Shaping a minibinder against a scabin-related enzyme

The target is a scabin-related ADP-ribosyltransferase from Morganellaceae, possibly a single domain of the protein.

Target sequence: MAGGKGNKGEITYRGDTRGPDEIFNEGFKPRGTSTDLYKHTLDNQNPPSNFVSTSSSQGVAAEFGSEFYTSNGYVYAIKDRKGIGIDVNAALGRSSPHASEVEIAFPGGIKSDNILGVSPINEKGDFVGHTILNPKYYGN

Starting binder, 64 residues: MLRVKFLFKDDGTPLTDPELKNKVISSLFELIDLIGKAGTYRLEAEDEDGKTVEVTFIVEEYKQ

Predicted complex (target, then binder):
């Protein structure tokens, strides 16, 4: 993937309804093995994608984490230590179908030691409660 | 496990504005990435009117 490779050290965000008891231990695993980035952006389940999506926008992450404002959820902060995240808009250019999502896609998923922490959100997408830091990020 | 408590803006009121929280959370992760330990920290953020506010937060040990 020549274009869009690697923003080493960049922080991106992923919204998810799964809590830190699972995610801090398991990380974010891909749905499958498809490396077709364009198909991933259209439908990440058919074929099951090897990419796990994040966004450079906390607001976009909160939208996904609240299931488009229908449930409570979480926003995870991701540190791309090795620069393996793909800037989807840069890679697909004018063909990027959801440019406003400002997606950073992670081939192979996201290992737990690249997850800085998590902020719970309510169904309005507002941060609530306490931000929790991931001990595996800090080597614990 | 470490958790983060946002204490107050400069005037001692709770930080309740969602957009200011978003800015503070982003700045928090930049700071905590460098430090990674318990303590009391301050950061500056801009409110909706462009006014700089100082936010205090505590990073503390907790058990689930």
């Amino acid at each position: 993937m020549a274009g869009g490779k690697g923003n080493k050290g960049e922080i991106t965000y992923r919204g998810d309804t799964r809590g830190p008891d699972e995610i801090f231990n398991e990380g974010f695993k891909p749905r499958g093995t498809s490396t077709d980035l364009y198909k991933h952006t259209l439908d990440n389940q058919n074929p099951p994608s090897n990419f796990v999506s994040t966004s450079s926008s906390q607001g976009v992450a909160a939208e996904f984490g609240s299931e488009f404002y229908t449930s409570n959820g979480y926003v995870y902060a991701i540190k791309d230590r090795k620069g393996i995240g793909i800037d989807v808009n840069a890679a697909l250019g004018r063909s990027s179908p959801h440019a406003s999502e400002v997606e950073i896609a992670f081939p192979g998923g996201i290992k737990s030691d690249n997850i800085l922490g998590v902020s719970p959100i309510n169904e309005k997408g507002d941060f609530v409660g306490h931000t929790i830091l991931n001990p595996k990020y800090y080597g614990n | 496990m470490l958790r983060v408590k946002f204490l107050f803006k400069d005037d001692g009121t709770p930080l309740t504005d969602p957009e200011l929280k978003n800015k503070v959370i982003s700045s928090l992760f930049e700071l905590i990435d460098l430090i990674g330990k318990a303590g009391t920290y301050r950061l500056e953020a801009e409110d909706e009117d462009g006014k700089t506010v100082e936010v205090t937060f505590i990073v503390e040990e907790y058990k689930q």

The target's site spans strand residues I11, Y13, A77, K79 and L116 to S119, a loop from D126 to L133, and helical residues including Q58, Y137 and Y138. Every structure and every shift in binding described here comes from computation, with nothing measured. Each round alters the binder and is compared with the working design, the best so far.

Q: What does Y to L at position 62 do?

A: It is computed to be unfavorable. The binder has no reliable placement on the target with either side chain at this third-strand position, so contacts cannot explain the result. Y62 stays.

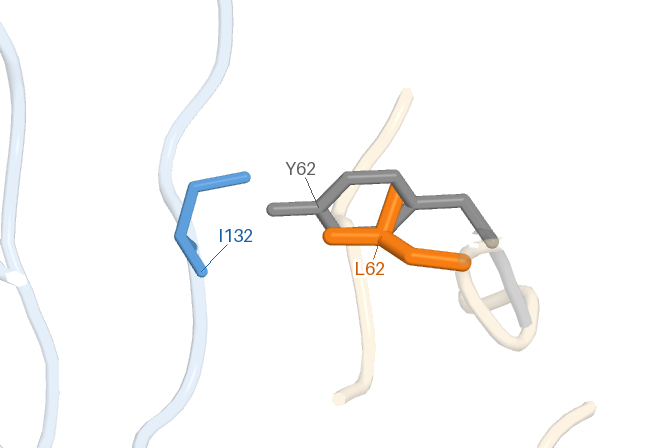
Y to L at position 62 near target I132, with the old side chain in gray, the new one in orange and target residues in blue. Here and below, any dashes link polar atoms that lie close in one sampled model; the discussion ignores those that don't recur across predictions.

Q: How does F to E at position 29 fare?

A: The calculation disfavors it. A carboxylate replaces an aromatic ring on the binder's helix, but neither version docks convincingly, leaving the cause open. F29 stays.

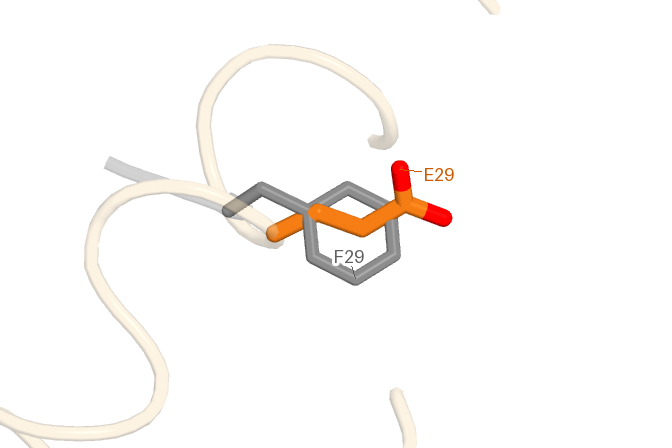
F to E at position 29, with the old binder overlaid on the new pose and no target residue near enough to draw.

Q: What about D to A at position 33 with Q to Y at position 64?

A: The pair is computed to be unfavorable and is dropped. It removes a charge from the helix and adds a ring at the chain's end. The placement remains uncertain, and neither change can be singled out.

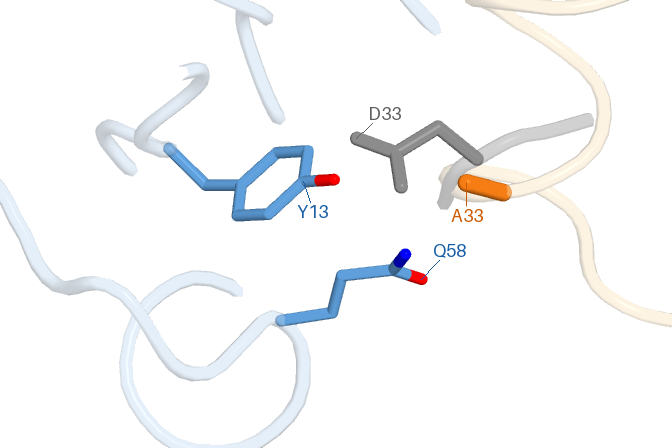
D to A at position 33, with the old binder overlaid on the new pose, shown with target Y13 and Q58.

Q: What follows from I to W at position 25 with V to K at position 59?

A: These are disfavored by the calculation. The helix gains bulk and the third strand a charge, with still no dependable pose to interpret. Both are discarded.

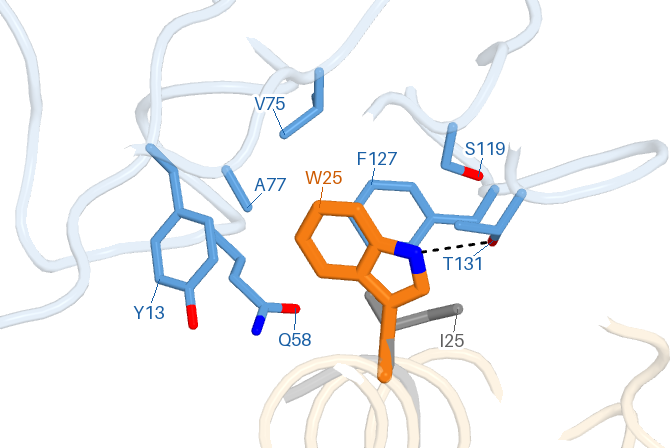
I to W at position 25, with target residues including Y13, Q58, F127 and T131.

Q: What does F to W at position 29 do?

A: It is computed to be favorable, and the binder now takes a defined pose. W29 rests against target I11, A77, L116, G117, T131 and L133. Its broad indole probably covers this largely nonpolar patch better than F can, while the charged E tried earlier would suit it poorly. W29 enters the working design.

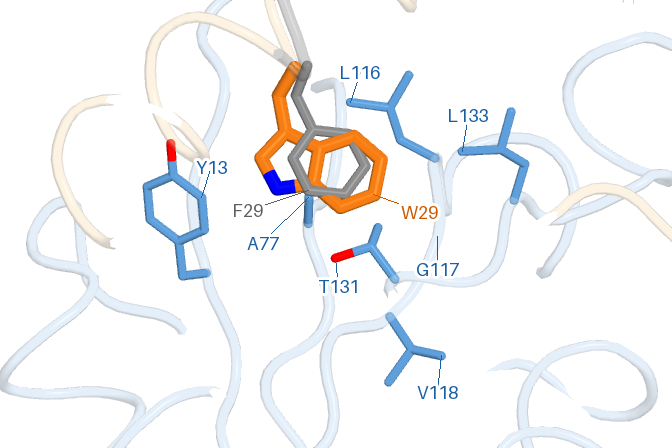
F to W at position 29, with target residues including A77, L116, G117, T131 and L133.

Q: How does K to I at position 21 fare?

A: The calculation finds it about neutral. On the helix, K21 lies against target F127 and hydrogen bonds to its backbone, whereas I21 makes no lasting contact. Binder K5 also leaves target H130. These contacts seem dispensable at this stage, but with nothing gained, K21 stays.

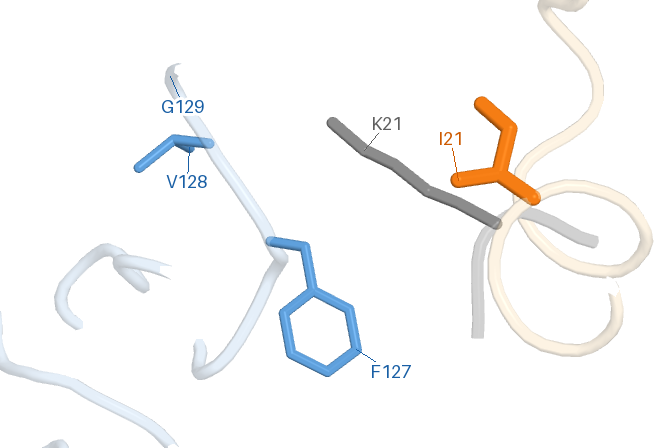
K to I at position 21 beside target F127, V128 and G129.

Q: What about I to L at position 25 with Y to F at position 62?

A: The computed result is essentially unchanged. L25 meets target F127 as I25 does, and F62 meets target I132 as Y62 does, although binder P18 loses target D126. Similar shapes appear to do similar jobs. Neither change is kept.

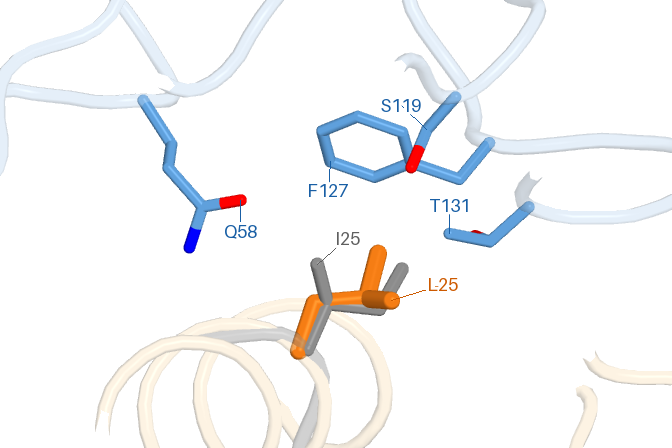
I to L at position 25, with target Q58, S119, F127 and T131.

Q: What does R to A at position 3 do?

A: It is computed to be roughly neutral. R3, on the first strand, leans on target H130, while the short A3 only grazes H130, T131 and I132. Binder Y62 picks up H130, which may compensate, and binder K21 stops packing against target F127. R3 stays.

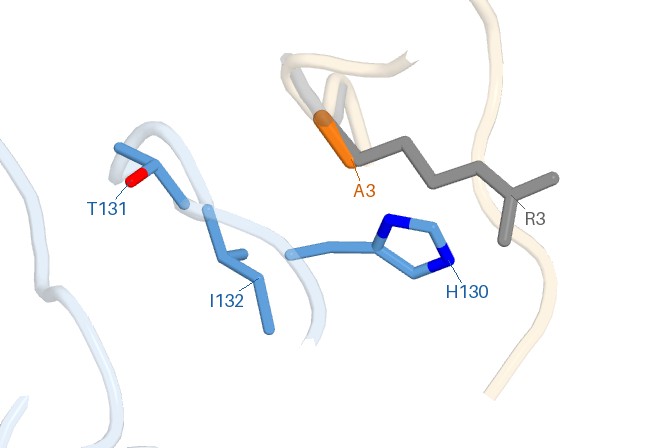
R to A at position 3 beside target H130, T131 and I132.

Q: What follows from N to R at position 22 with S to G at position 26?

A: The calculation favors the pair. Like N22, R22 touches target F127 and hydrogen bonds to target Q58 through its own backbone. Its longer side chain also lies along Q58 and bonds to the backbone of target G125. Position 26 only skims target Y13 and Q58 either way, and binder K5 loses target H130. Both helix changes are kept, though this round cannot divide the credit.

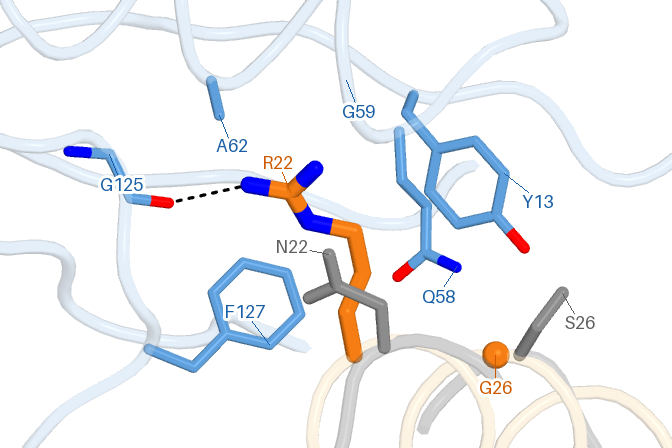
N to R at position 22 and S to G at position 26, with target residues including Y13, Q58, G125 and F127.

Q: How does R to N at position 22 fare, with G26 left in place?

A: The reversal is computed to be unfavorable. N22 retains target F127 but loses target Q58 and G125, and binder D33 stops packing against target Y137. This isolates a predicted benefit of R22, plausibly from its reach and charged tip. R22 stays.

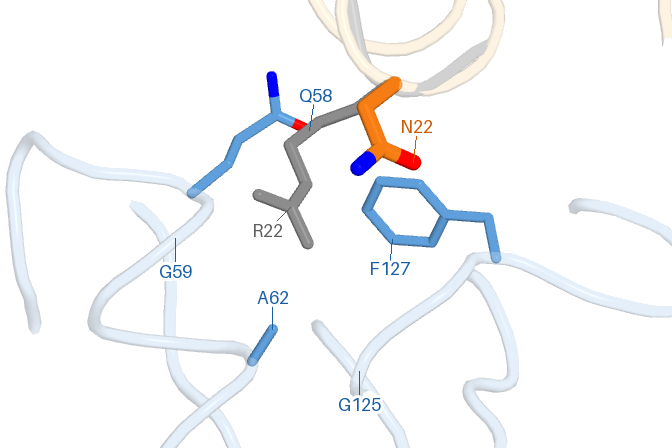
R to N at position 22, with target residues including Q58, G125 and F127.

Q: What about K to R at position 21 with L to E at position 34?

A: Together they are favored by the calculation and join the working design. K21 bonds to the backbone of target F127, and R21 extends this to G129, as a guanidinium group with several donors can. Helix position 34 has no stable target contact as L or E. Binder V4 gains target L133, and binder W29 gains target I11 and Y13. R21 offers the more visible explanation, but E34 may contribute.

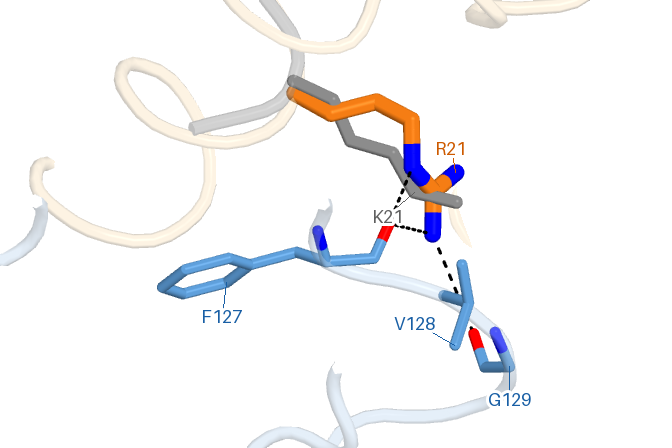
K to R at position 21 beside target F127, V128 and G129.

Q: What follows from R to Y at position 3 with V to K at position 59?

A: The calculation disfavors them, and both are dropped. Y3 adds target I132 to the H130 contact, and K59 presses on target L133, which V59 only brushes. However, binder V4 loses its packing with target T131, and binder I32 loses target L116 and its backbone bond to Y138. The larger side chains may shift the binder away from better contacts.

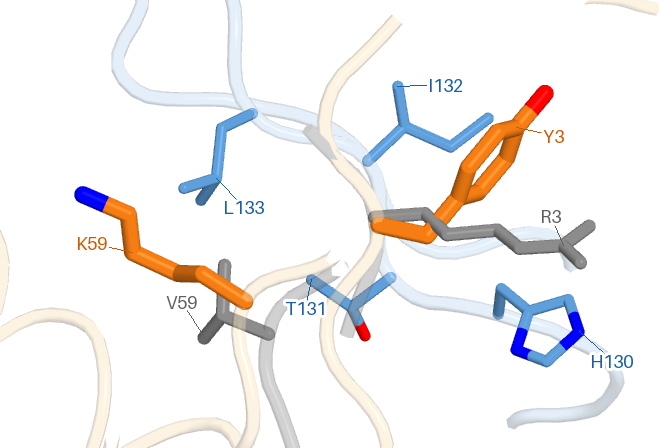
R to Y at position 3 and V to K at position 59, with target H130, T131, I132 and L133.

Q: How does R to L at position 22 with Y to L at position 62 fare?

A: This pair is computed to be unfavorable. L22 keeps the contacts of R22 with target Q58 and F127 but has no charge, while L62 scarcely reaches target I132, where Y62 sits firmly. Either loss could matter, and the working design stands.

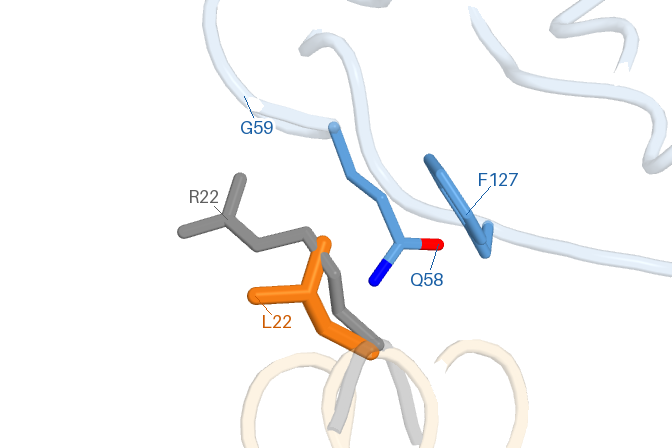
R to L at position 22 beside target Q58, G59 and F127.

Q: What about L to V at position 2 with F to T at position 6?

A: Both are discarded, as the calculation disfavors the combination. L2 packs against target L133 and pairs with it backbone to backbone, and V2 does neither. T6 loses the faint touch of F6 on target T131. Binder R22 regains its bond to target G125, but binder V4, W29 and I32 lose target L133, I11 and L116, respectively. The first strand may help seat the whole interface.

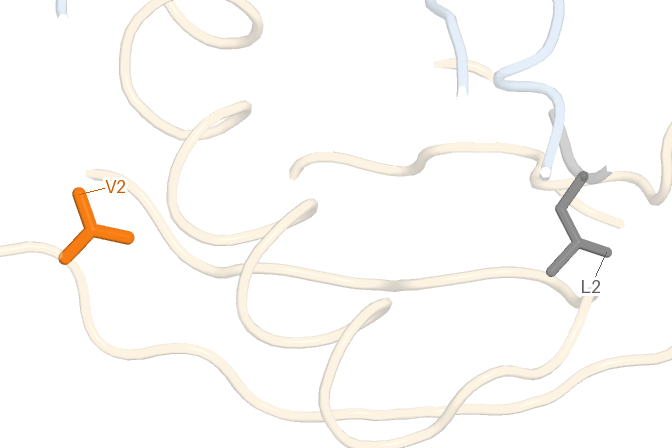
L to V at position 2, with the old binder overlaid on the new pose and no target residue near enough to draw.

Q: What follows from R to N at position 3 with D to S at position 33?

A: The computed effect is unfavorable. N3 still touches target H130. D33 forms a salt bridge with target K79, and both bonds to and packs against target Y137. S33 touches target L116 and hydrogen bonds to K79 and, through its backbone, Y137, but cannot pair charges. Binder V4, W29 and I32 also shed packing. The lost salt bridge is a likely cause, though not isolated. R3 and D33 stay.

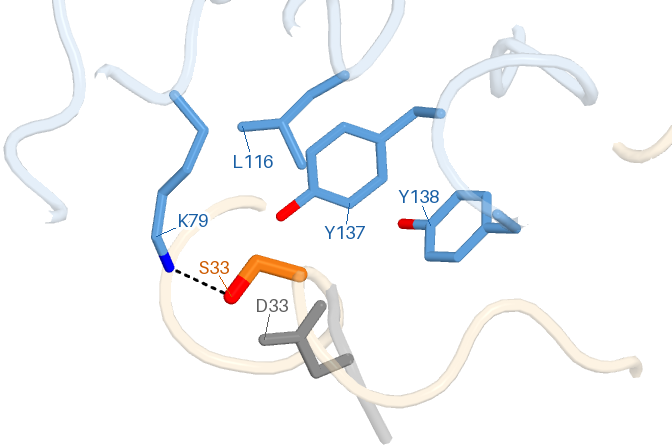
D to S at position 33, with target K79, L116, Y137 and Y138.

Q: What does R to Y at position 22 do?

A: It is disfavored by the calculation. Y22 keeps target Q58 and F127, and adds packing and a hydrogen bond at target G59. Meanwhile binder W29 loses target Y13, and binder I32 loses target L116. A rigid ring may gain locally at the expense of the helix's overall fit. R22 stays.

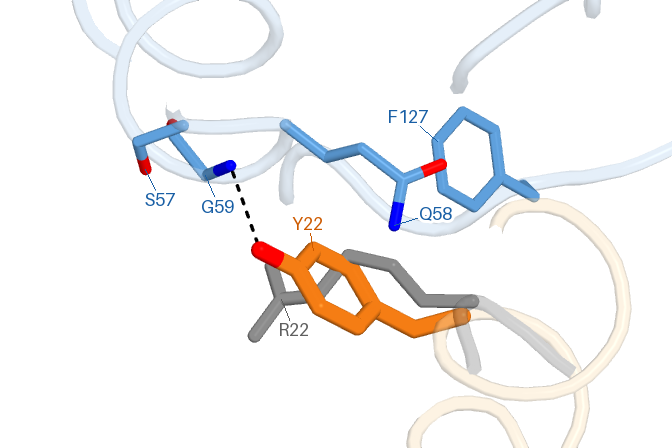
R to Y at position 22 beside target S57, Q58, G59 and F127.

Q: How does I to V at position 32 fare?

A: It is computed to be favorable and is kept. The smaller V32 gives up packing against target L133 and Y138, but retains L116, Y137 and the backbone bond to Y138. Binder I35 moves onto target L133 and loses its own backbone bond to Y138. Less bulk may let this end of the helix settle more comfortably.

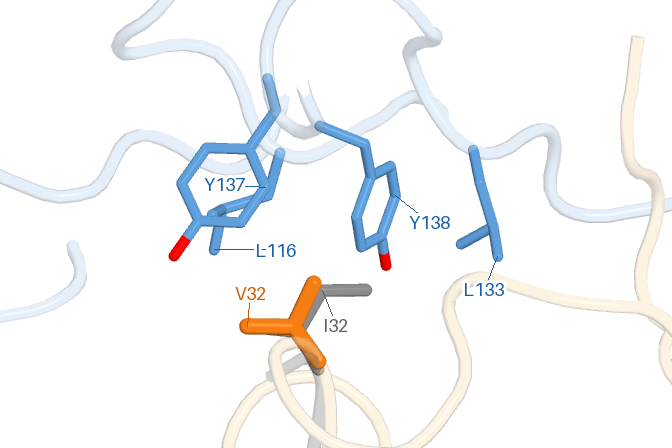
I to V at position 32, with target L116, L133, Y137 and Y138.

Q: What about M to K at position 1 with V to F at position 4?

A: The pair is computed to be strongly unfavorable. M1 nestles against target F24, I132 and P135, and the charged K1 abandons that nonpolar patch. F4 retains the contacts of V4 with target T131 and L133 but loses the backbone bond to H130. Packing shifts along the binder too, with I35 leaving target L133 and V32 trading target Y137 for L133. Lost burial, crowding or both could be responsible, and neither change is kept.

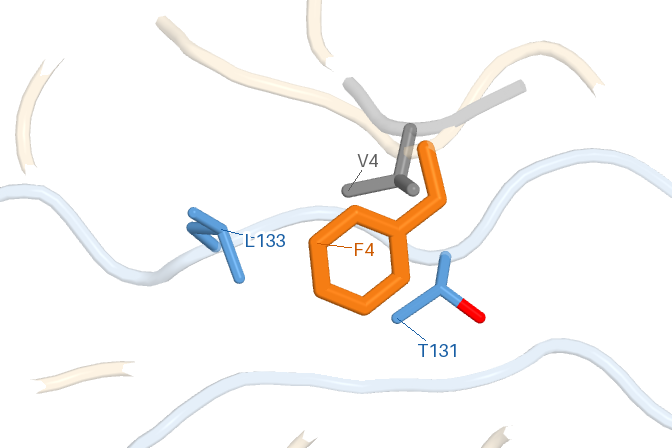
V to F at position 4 beside target T131 and L133.

Q: What follows from F to L at position 6 with Y to F at position 62?

A: The calculation favors them, and both are kept. L6 gives up the marginal contact of F6 with target T131, while F62 rests on target I132 just as Y62 does. The contacts do not explain the gain, which might arise within the binder itself.

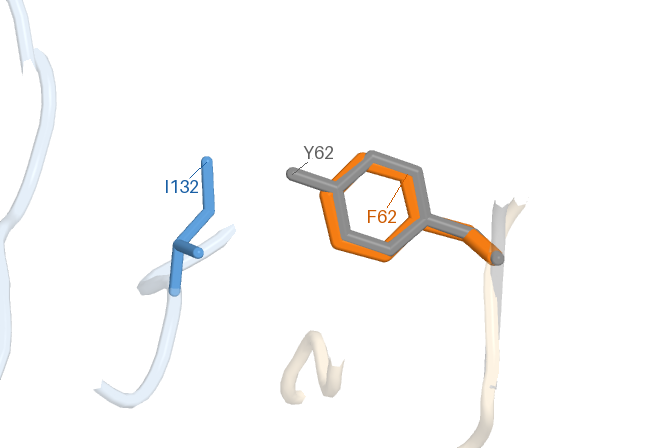
Y to F at position 62 beside target I132.

The best design overall carries L6, R21, R22, G26, W29, V32, E34 and F62. It is computed to be far more favorable than the start, with a confidently predicted interface.

Final binder: MLRVKLLFKDDGTPLTDPELRRKVIGSLWELVDEIGKAGTYRLEAEDEDGKTVEVTFIVEEFKQ

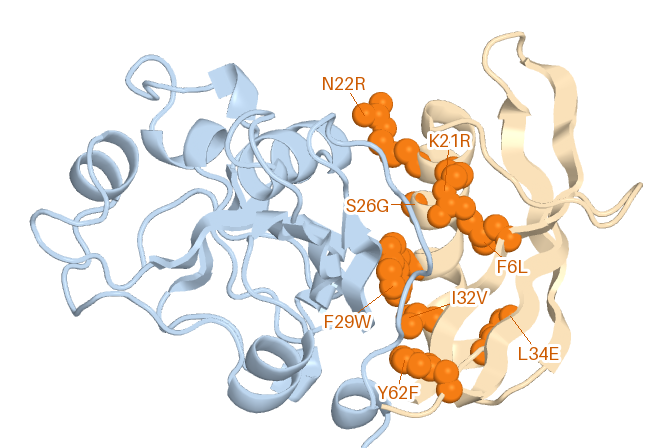
The final complex, with the target in pale blue, the binder in pale orange and side chains that differ from the start as orange spheres.

Against this target, the predictions favor a helix centered on a large aromatic side chain. Binder W29 covers the patch around target I11, Y13, A77, L116 and L133. Nearby, position 32 prefers the compact V to I, and an acidic D33 complements target K79. Earlier in the helix, a long, basic R22 lies against target Q58 and F127, and an aliphatic residue at position 25 also meets F127. R21 bonds to the backbone of the target's loop, although its separate benefit is unproven.

The predictions also favor a first strand that pairs with target T131 and L133 through the backbones of binder V4 and L2, with nonpolar M1 against target F24, I132 and P135. On the binder's third strand, an aromatic ring at position 62 suits target I132.

The changes to avoid, by these predictions, are E at position 29 and N or Y at position 22. Charge at position 1, bulk at position 4, V at position 2 and loss of the acid at position 33 are also suspect, though each is tested only in a pair. An added local contact is a poor guide when packing is lost elsewhere.